Scientist: This site on single-stranded DNA-binding protein mixes small nonpolar patches and tyrosine rings with arginines and other polar groups. How does a binder cover the greasy parts while satisfying the polar ones? The candidate is an 80-residue minibinder.

Target: MAGETVITVVGNIVADPELRYTQSGAAVCSFRIASTPRVFDKQTQDYRDGEPLYLSCSVWREPAEHVAESLQRGARVIVQGRLKQRSYEKDGEKRTVVELDVDEIGPSLRYATVKVQKAQRSGGDGGLRPQQAPRGGGDPWATQGARSAASSGGQRSFDDEPPF

Starting binder: HKKISFKEFKKLYKNGGVDSIKKLVKEIADEDDLKILEEIINQGEYILKGLDDLSEDEKAYTLYMMLKYQGSEYFEDEEQ

Folding the sequences together gives this model.
């Protein structure tokens, strides 16, 4: 909270999200994003993409599983999290890296649409049943086959009270 | 339009790099989509340049997936 550096980055996932579990059983999903600034090009009098920012990201616990199921290499995402710096040694030299501990992540809708499916609790039957497509780095939208299975609960429908 | 498989895409990328992909997109994309796909290719060119730890196959796959994410109608849905 205090003293943490929070940033928001829009970028593309450039390495397949990798889901792992720690010794204690906590889920973590790791991926890398690239954020490309727009810079004015004086030769063309127009904007072009500039040097990318590359950032290693980690998502923890149940959201880690949701990311691994929902997002894949190439996806454009909006990520908010806390920057962390750590040091390690390579070839006798100290190296410093900056990583992002993700608090919130979602797909960008700049160029695409999405359909939302309710996440299953980790203790349940995983009731998403995205059973038709193998997952080996596949389309993140392929997991929302039967919307009706995700509409249980009723509370998500406030048809009696318009949101505006 | 004919959808492009990753196998075809990878062959083009490995033979002619990003320039071959720019040509492909100009040949297959509708005018409405072309500007967006060209922007993605330009972003990908700079992104891939900085990903020194990726093989050429992985670079091809990364660019393919960036394009497919935005232009799925031109690239095969892999539903493997």
């Amino acid at each position: 909270m205090a003293g943490e550096t929070v940033i928001t980055v829009v970028g593309n996932i450039v390495a397949d999200p990798e889901l792992r579990y720690t010794q204690s059983g906590a889920a973590v999903c790791s991926f890398r994003i690239a954020s490309t600034p727009r810079v004015f090009d004086k030769q063309t009098q127009d904007y072009r993409d500039g040097e990318p920012l590359y950032l290693s990201c980690s998502v923890w616990r149940e959201p880690a599983e949701h990311v691994a199921e929902s997002l894949q290499r190439g996806a454009r995402v909006i990520v908010q999290g806390r920057l962390k710096q750590r040091s390690y040694e390579k070839d006798g030299e100290k190296r410093t890296v900056v990583e992002l501990d993700v608090d919130e992540i979602g797909p960008s809708l700049r160029y695409a649409t999405v359909k939302v499916q309710k996440a299953q609790r980790s203790g349940g039957d995983g009731g998403l049943r995205p059973q038709q497509a193998p997952r080996g780095g596949g389309d993140p939208w392929a997991t929302q086959g039967a919307r009706s299975a995700a509409s249980s609960g009723g509370q998500r429908s406030f048809d009696d009270e318009p949101p505006f | 339009h004919k959808k492009i498989s990753f196998k075809e895409f990878k062959k083009l990328y490995k033979n002619g790099g990003v320039d071959s992909i720019k040509k492909l997109v100009k040949e297959i994309a509708d005018e409405d989509d072309l500007k967006i796909l060209e922007e993605i290719i330009n972003q990908g060119e700079y992104i891939l340049k900085g990903l020194d730890d990726l093989s050429e196959d992985e670079k091809a796959y990364t660019l393919y997936m960036m394009l497919k994410y935005q232009g799925s109608e031109y690239f095969e849905d892999e539903e493997q």

Colleague: It meets the site with its third and fourth helices and the loop between them. Every structure and binding effect we discuss is a computed prediction rather than a laboratory measurement.

Scientist: What's the likely effect of changing the binder's aspartate 53 to glutamate?

Colleague: Likely no real change. Either acid forms a salt bridge from this loop to the target's Arg32, so the extra length seems to add nothing. Asp53 stays.

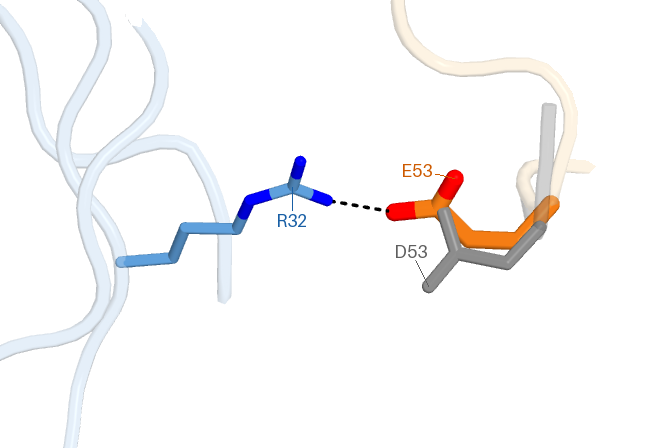
Aspartate 53 to glutamate, with the old side chain gray, the new one orange and the target's Arg32 blue. Only one of the repeated predictions is pictured each time, with dashes for its possible hydrogen bonds; some don't hold up in repeat predictions, and the text doesn't count them.

Scientist: Is binding worse or better with glycine 50 to methionine plus glutamine 70 to methionine?

Colleague: Predicted to be worse. In the loop, Gly50 only grazes the target's Tyr54, whereas Met50 lies against both that ring and target Pro52. On helix 4, Met70 keeps the contact with target Tyr111 and adds Arg76. These added contacts don't explain the loss, and neither edit is kept.

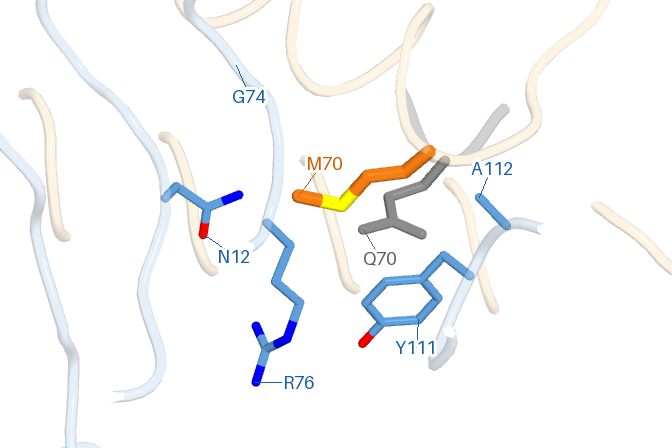
Glutamine 70 to methionine, with target residues including Arg76 and Tyr111.

Scientist: How would you rate glutamate 79 to phenylalanine for binding?

Colleague: Neutral, most likely. Neither residue makes lasting contact with the target from this loop near the chain's end, so the starting design stands.

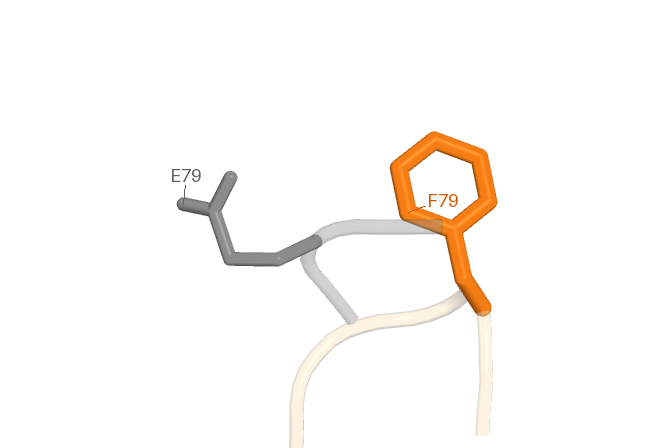
Glutamate 79 to phenylalanine, with no target residue near enough to draw.

Scientist: Does glutamate 79 to tyrosine favour binding or disfavour it?

Colleague: Neither, the prediction suggests. A ring with a hydroxyl also finds no steady partner on the target, and Glu79 stays.

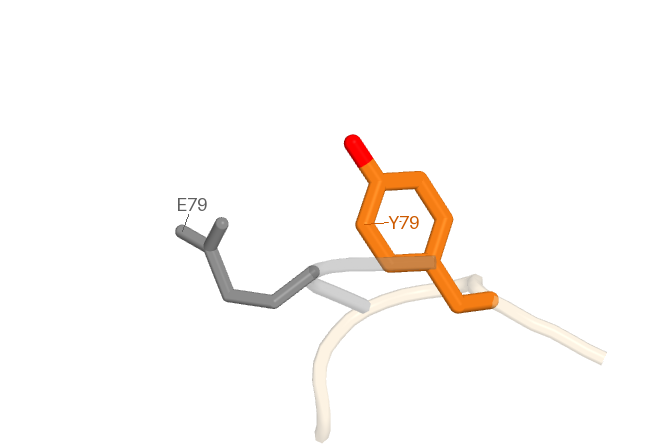
Glutamate 79 to tyrosine, with no target residue in range.

Scientist: Is threonine 62 to isoleucine a gain-of-affinity edit?

Colleague: No, predicted affinity falls. Thr62, on helix 4, rests against the target's Val14 and Arg73 and hydrogen-bonds to that arginine. Isoleucine is bulkier and lacks the hydroxyl, which may be the cost, though the variant can't be placed reliably on the target. Thr62 stays.

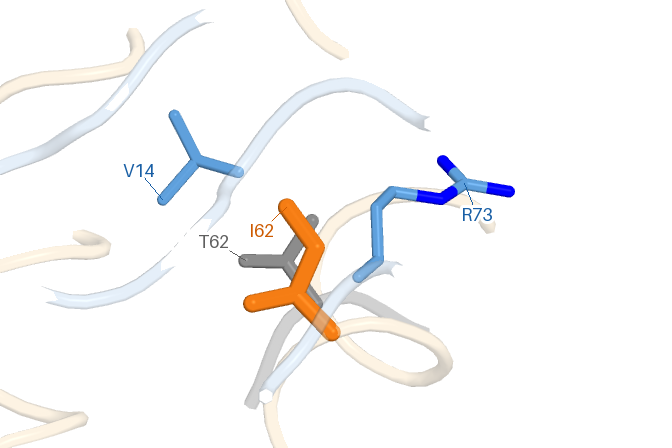
Threonine 62 to isoleucine, with the target's Val14 and Arg73.

Scientist: What's the likely effect of serine 72 to proline?

Colleague: Likely a gain in binding, making this the best design so far. Neither loop residue holds onto the target, but contacts appear along helix 3: Glu39 leans on target Tyr111, Gln43 hydrogen-bonds to target Arg76, and Tyr46 meets target Thr36. Proline restricts the backbone, so it may help indirectly by settling the helices.

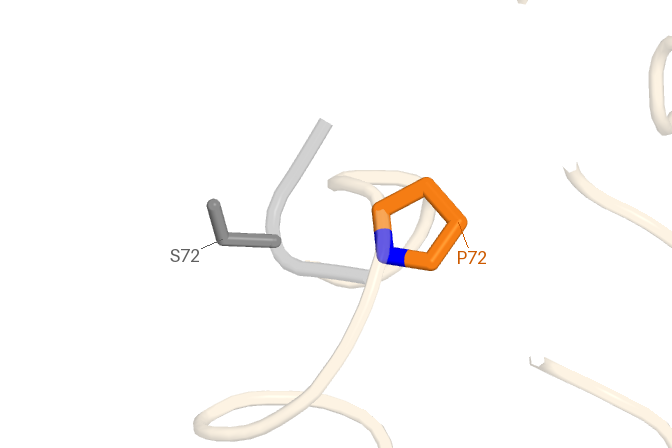
Serine 72 to proline, with no target residue close enough to show.

Scientist: Is binding worse or better with tyrosine 61 to valine and methionine 66 to histidine?

Colleague: Far worse, by prediction. On helix 4, Tyr61 lies against target Arg73 and Met66 covers target Gly74. The variant has no trustworthy bound arrangement. Losing the ring or making position 66 polar could each spoil the fit, but their effects can't be separated. Both edits are dropped.

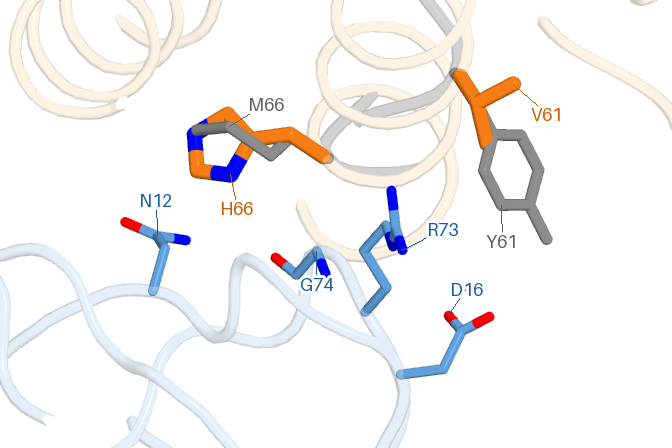
Tyrosine 61 to valine and methionine 66 to histidine, overlaid on the earlier pose beside the target's Asn12, Asp16, Arg73 and Gly74.

Scientist: Rate glycine 50 to valine together with methionine 66 to glutamine.

Colleague: Very harmful, most likely. In the best design so far, Gly50 makes a backbone hydrogen bond to target Tyr54, and Met66 covers target Gly74. Where this variant sits is uncertain. Valine might strain the loop, or glutamine might be too polar to replace methionine. Neither is carried forward.

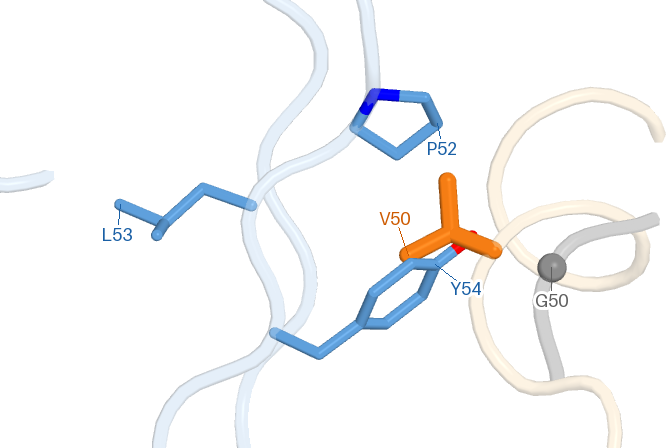
Glycine 50 to valine, overlaid on the earlier pose beside the target's Pro52, Leu53 and Tyr54.

Scientist: Does isoleucine 47 to aspartate, with glutamine 70 to valine, favour binding or disfavour it?

Colleague: It is predicted to favour it, and both edits join the best design so far. Ile47, on helix 3, touches the target's Asn12 and Ala34, with a backbone hydrogen bond to target Tyr54. Asp47 keeps the latter two interactions and hydrogen-bonds to target Asn12 and Thr36, which plausibly suits this polar patch. Val70 sits against target Tyr111, as glutamine does. Neither edit can take sole credit.

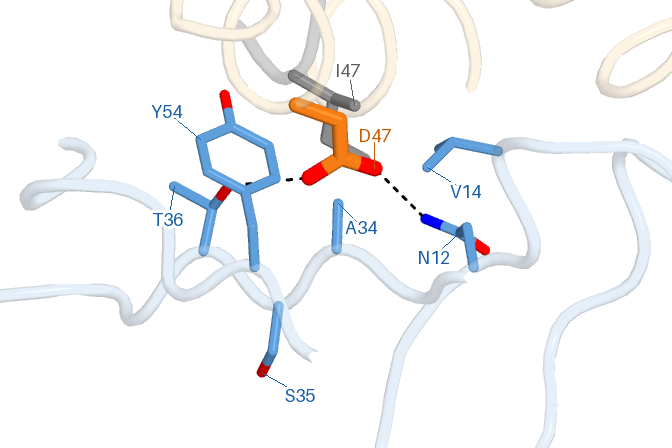
Isoleucine 47 to aspartate, with target residues including Asn12, Ala34, Thr36 and Tyr54.

Scientist: Does valine 70 to asparagine gain affinity?

Colleague: No, computed affinity drops sharply, so Val70 stays. Both residues touch target Tyr111, and the contacts alone don't explain the drop. Valine's hydrocarbon may suit the ring better than a short amide, which is costly to strip of water and sits poorly in helices.

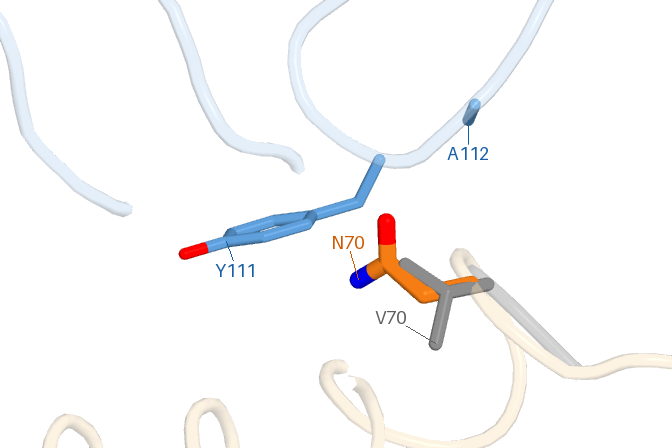
Valine 70 to asparagine, with the target's Tyr111 and Ala112.

Scientist: What's the likely effect of the binder's leucine 54 to tyrosine?

Colleague: Likely a gain, giving a new best design so far. Leucine in this loop only brushes target Val14. Tyrosine presses against it and hydrogen-bonds to its backbone, apparently using both ring and hydroxyl. Target Arg73 also gains a salt bridge from the binder's Glu58 and contact with the binder's Met65.

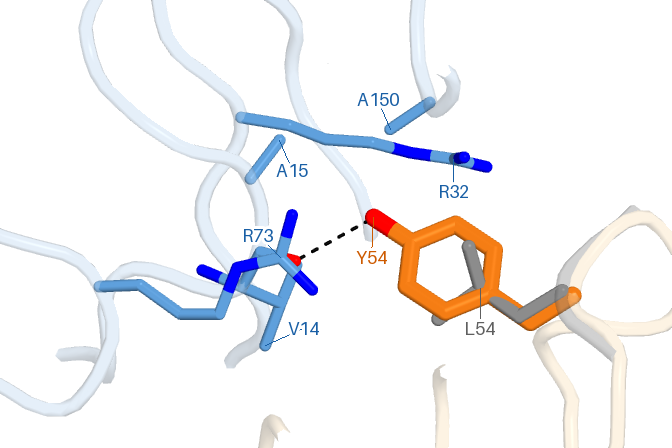
Leucine 54 to tyrosine, with target residues including Val14, Ala15, Arg32 and Arg73.

Scientist: Is binding worse or better with leucine 48 to phenylalanine and aspartate 53 to arginine?

Colleague: Expected to be much worse. Either residue at 48, on helix 3, hardly reaches target Tyr54. Arg53 gives up the salt bridge to target Arg32 and touches target Pro163 instead. Putting like charges together is the plausible cause, although the pair doesn't isolate it. Both edits are discarded.

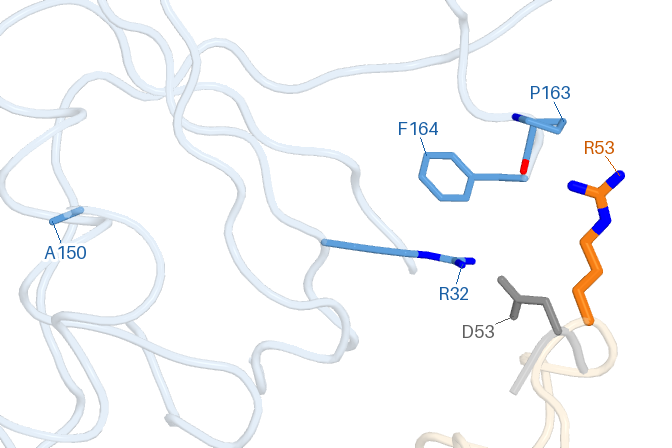
Aspartate 53 to arginine, with target residues including Arg32 and Pro163.

Scientist: How does glutamate 76 to serine rate?

Colleague: Neutral, most likely. This loop position has no persistent target contact with either side chain, and Glu76 stays.

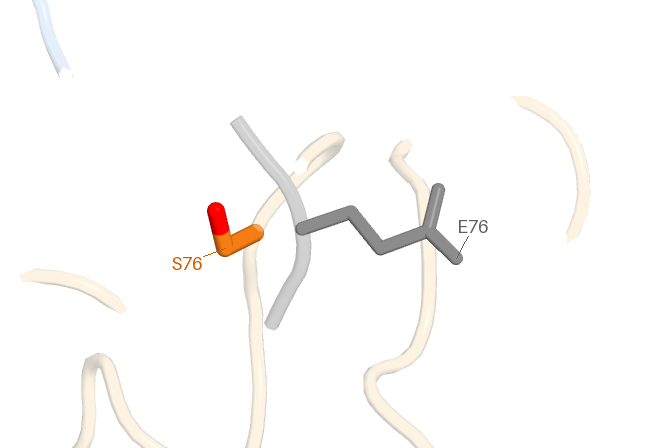
Glutamate 76 to serine, with no target residue near enough to appear.

Scientist: Does glutamine 43 to glutamate favour binding or disfavour it?

Colleague: Neither, as modelled. Both hydrogen-bond from helix 3 to the target's Asn12 and Tyr111, and glutamate adds a salt bridge to target Arg76. The cost of taking a charge out of water may cancel that benefit. Gln43 stays.

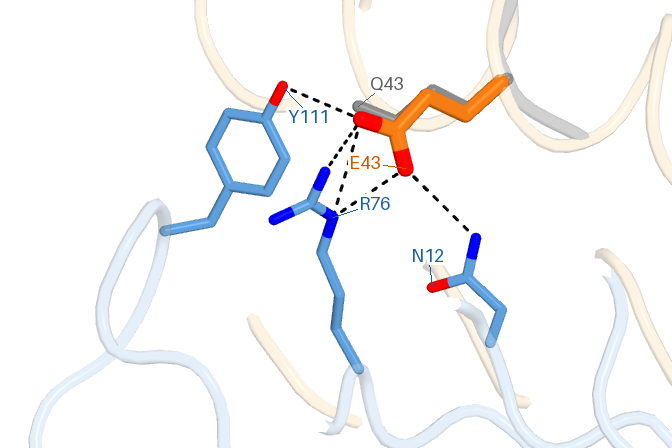
Glutamine 43 to glutamate, with the target's Asn12, Arg76 and Tyr111.

Scientist: Is methionine 65 to glycine a gain-of-affinity edit?

Colleague: No, it reduces predicted affinity. Met65 lies across the target's Gln72 and Arg73, while glycine only skims Arg73 and Gly74. The binder also loses Glu58's salt bridge and the hydrogen bonds from Gln43 and Asp47 to target Asn12. Lost packing and a more flexible helix 4 could both contribute. Met65 stays.

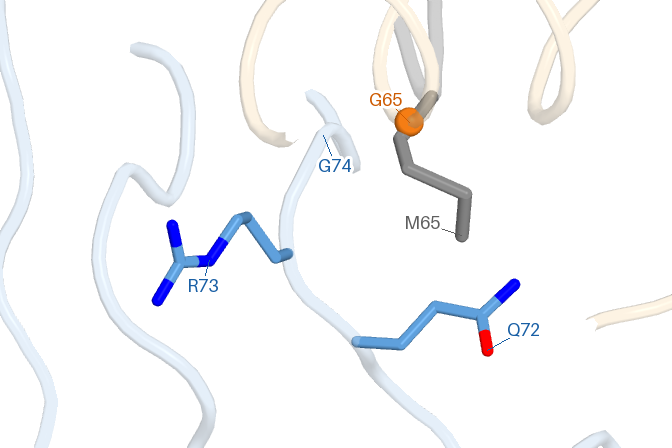
Methionine 65 to glycine, with the target's Gln72, Arg73 and Gly74.

Scientist: What's the likely effect of glutamate 79 to asparagine?

Colleague: Likely no real change. Like the acid and the rings, a small amide finds no lasting target contact from this loop. Glu79 stays.

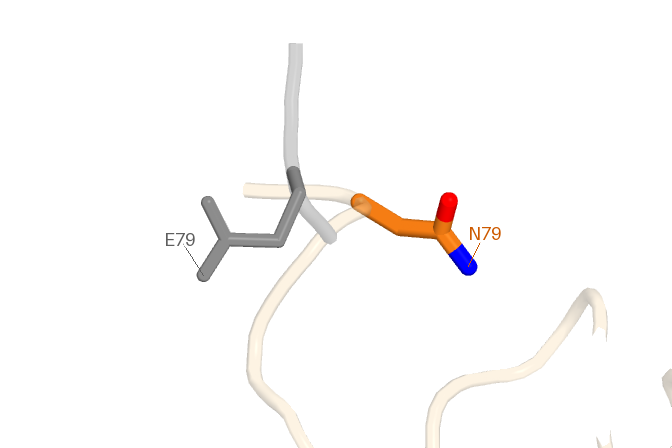
Glutamate 79 to asparagine, with no target residue close enough to draw.

Scientist: Is binding worse or better with aspartate 47 to histidine?

Colleague: Neither; predicted binding is about the same. Histidine keeps the hydrogen bonds to the target's Asn12, Thr36 and Tyr54, suggesting that a negative charge isn't essential. It packs more broadly, but binder Gln43 loses its bond to target Asn12 and binder Leu51 leaves target Val14, which may offset the extra packing. Asp47 stays.

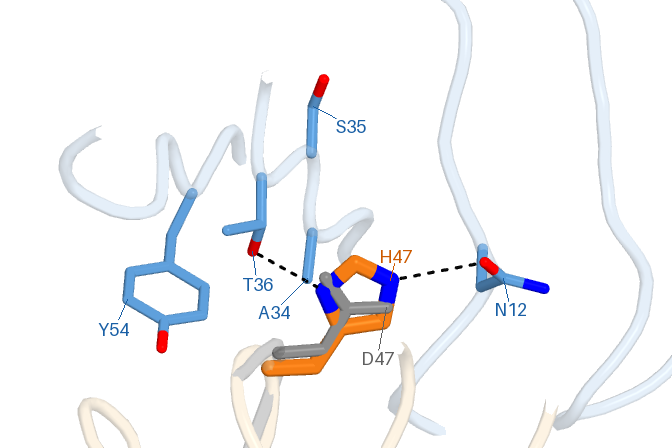
Aspartate 47 to histidine, with the target's Asn12, Ala34, Ser35, Thr36 and Tyr54.

Scientist: Which design comes out best overall?

Colleague: The one carrying Asp47, Tyr54, Val70 and Pro72, which is predicted to bind far better than the start.

Final binder: HKKISFKEFKKLYKNGGVDSIKKLVKEIADEDDLKILEEIINQGEYDLKGLDDYSEDEKAYTLYMMLKYVGPEYFEDEEQ

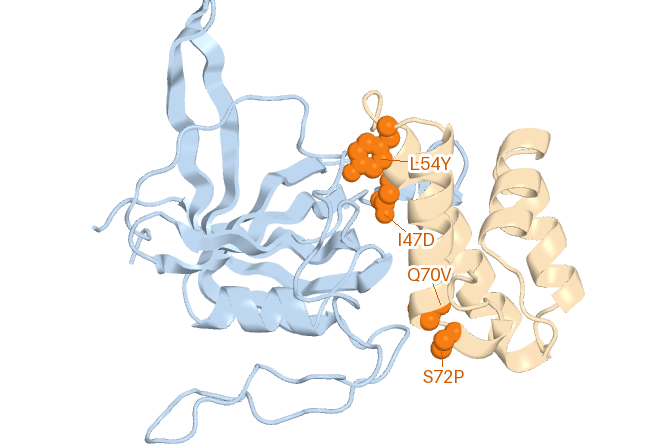
The final complex, with the target pale blue, the binder pale orange and the side chains that differ from the start as orange spheres.

Scientist: So what does this target want from a binder?

Colleague: The predictions favour hydrogen-bonding side chains at binder positions 43 and 47, around target Asn12, an acid at 53 facing target Arg32, and tyrosine at 54 against target Val14. On helix 4, they favour Thr62 and Met65 beside target Arg73, and compact, nonpolar Val70 on target Tyr111, with proline in the following loop. The binder's Gly50, Tyr61 and Met66 look worth keeping, though that evidence comes only from paired edits.

They argue against isoleucine at 62, glycine at 65, asparagine at 70 and, less certainly, a positive charge at 53. Edits at binder positions 76 and 79, away from the interface, bring no predicted benefit.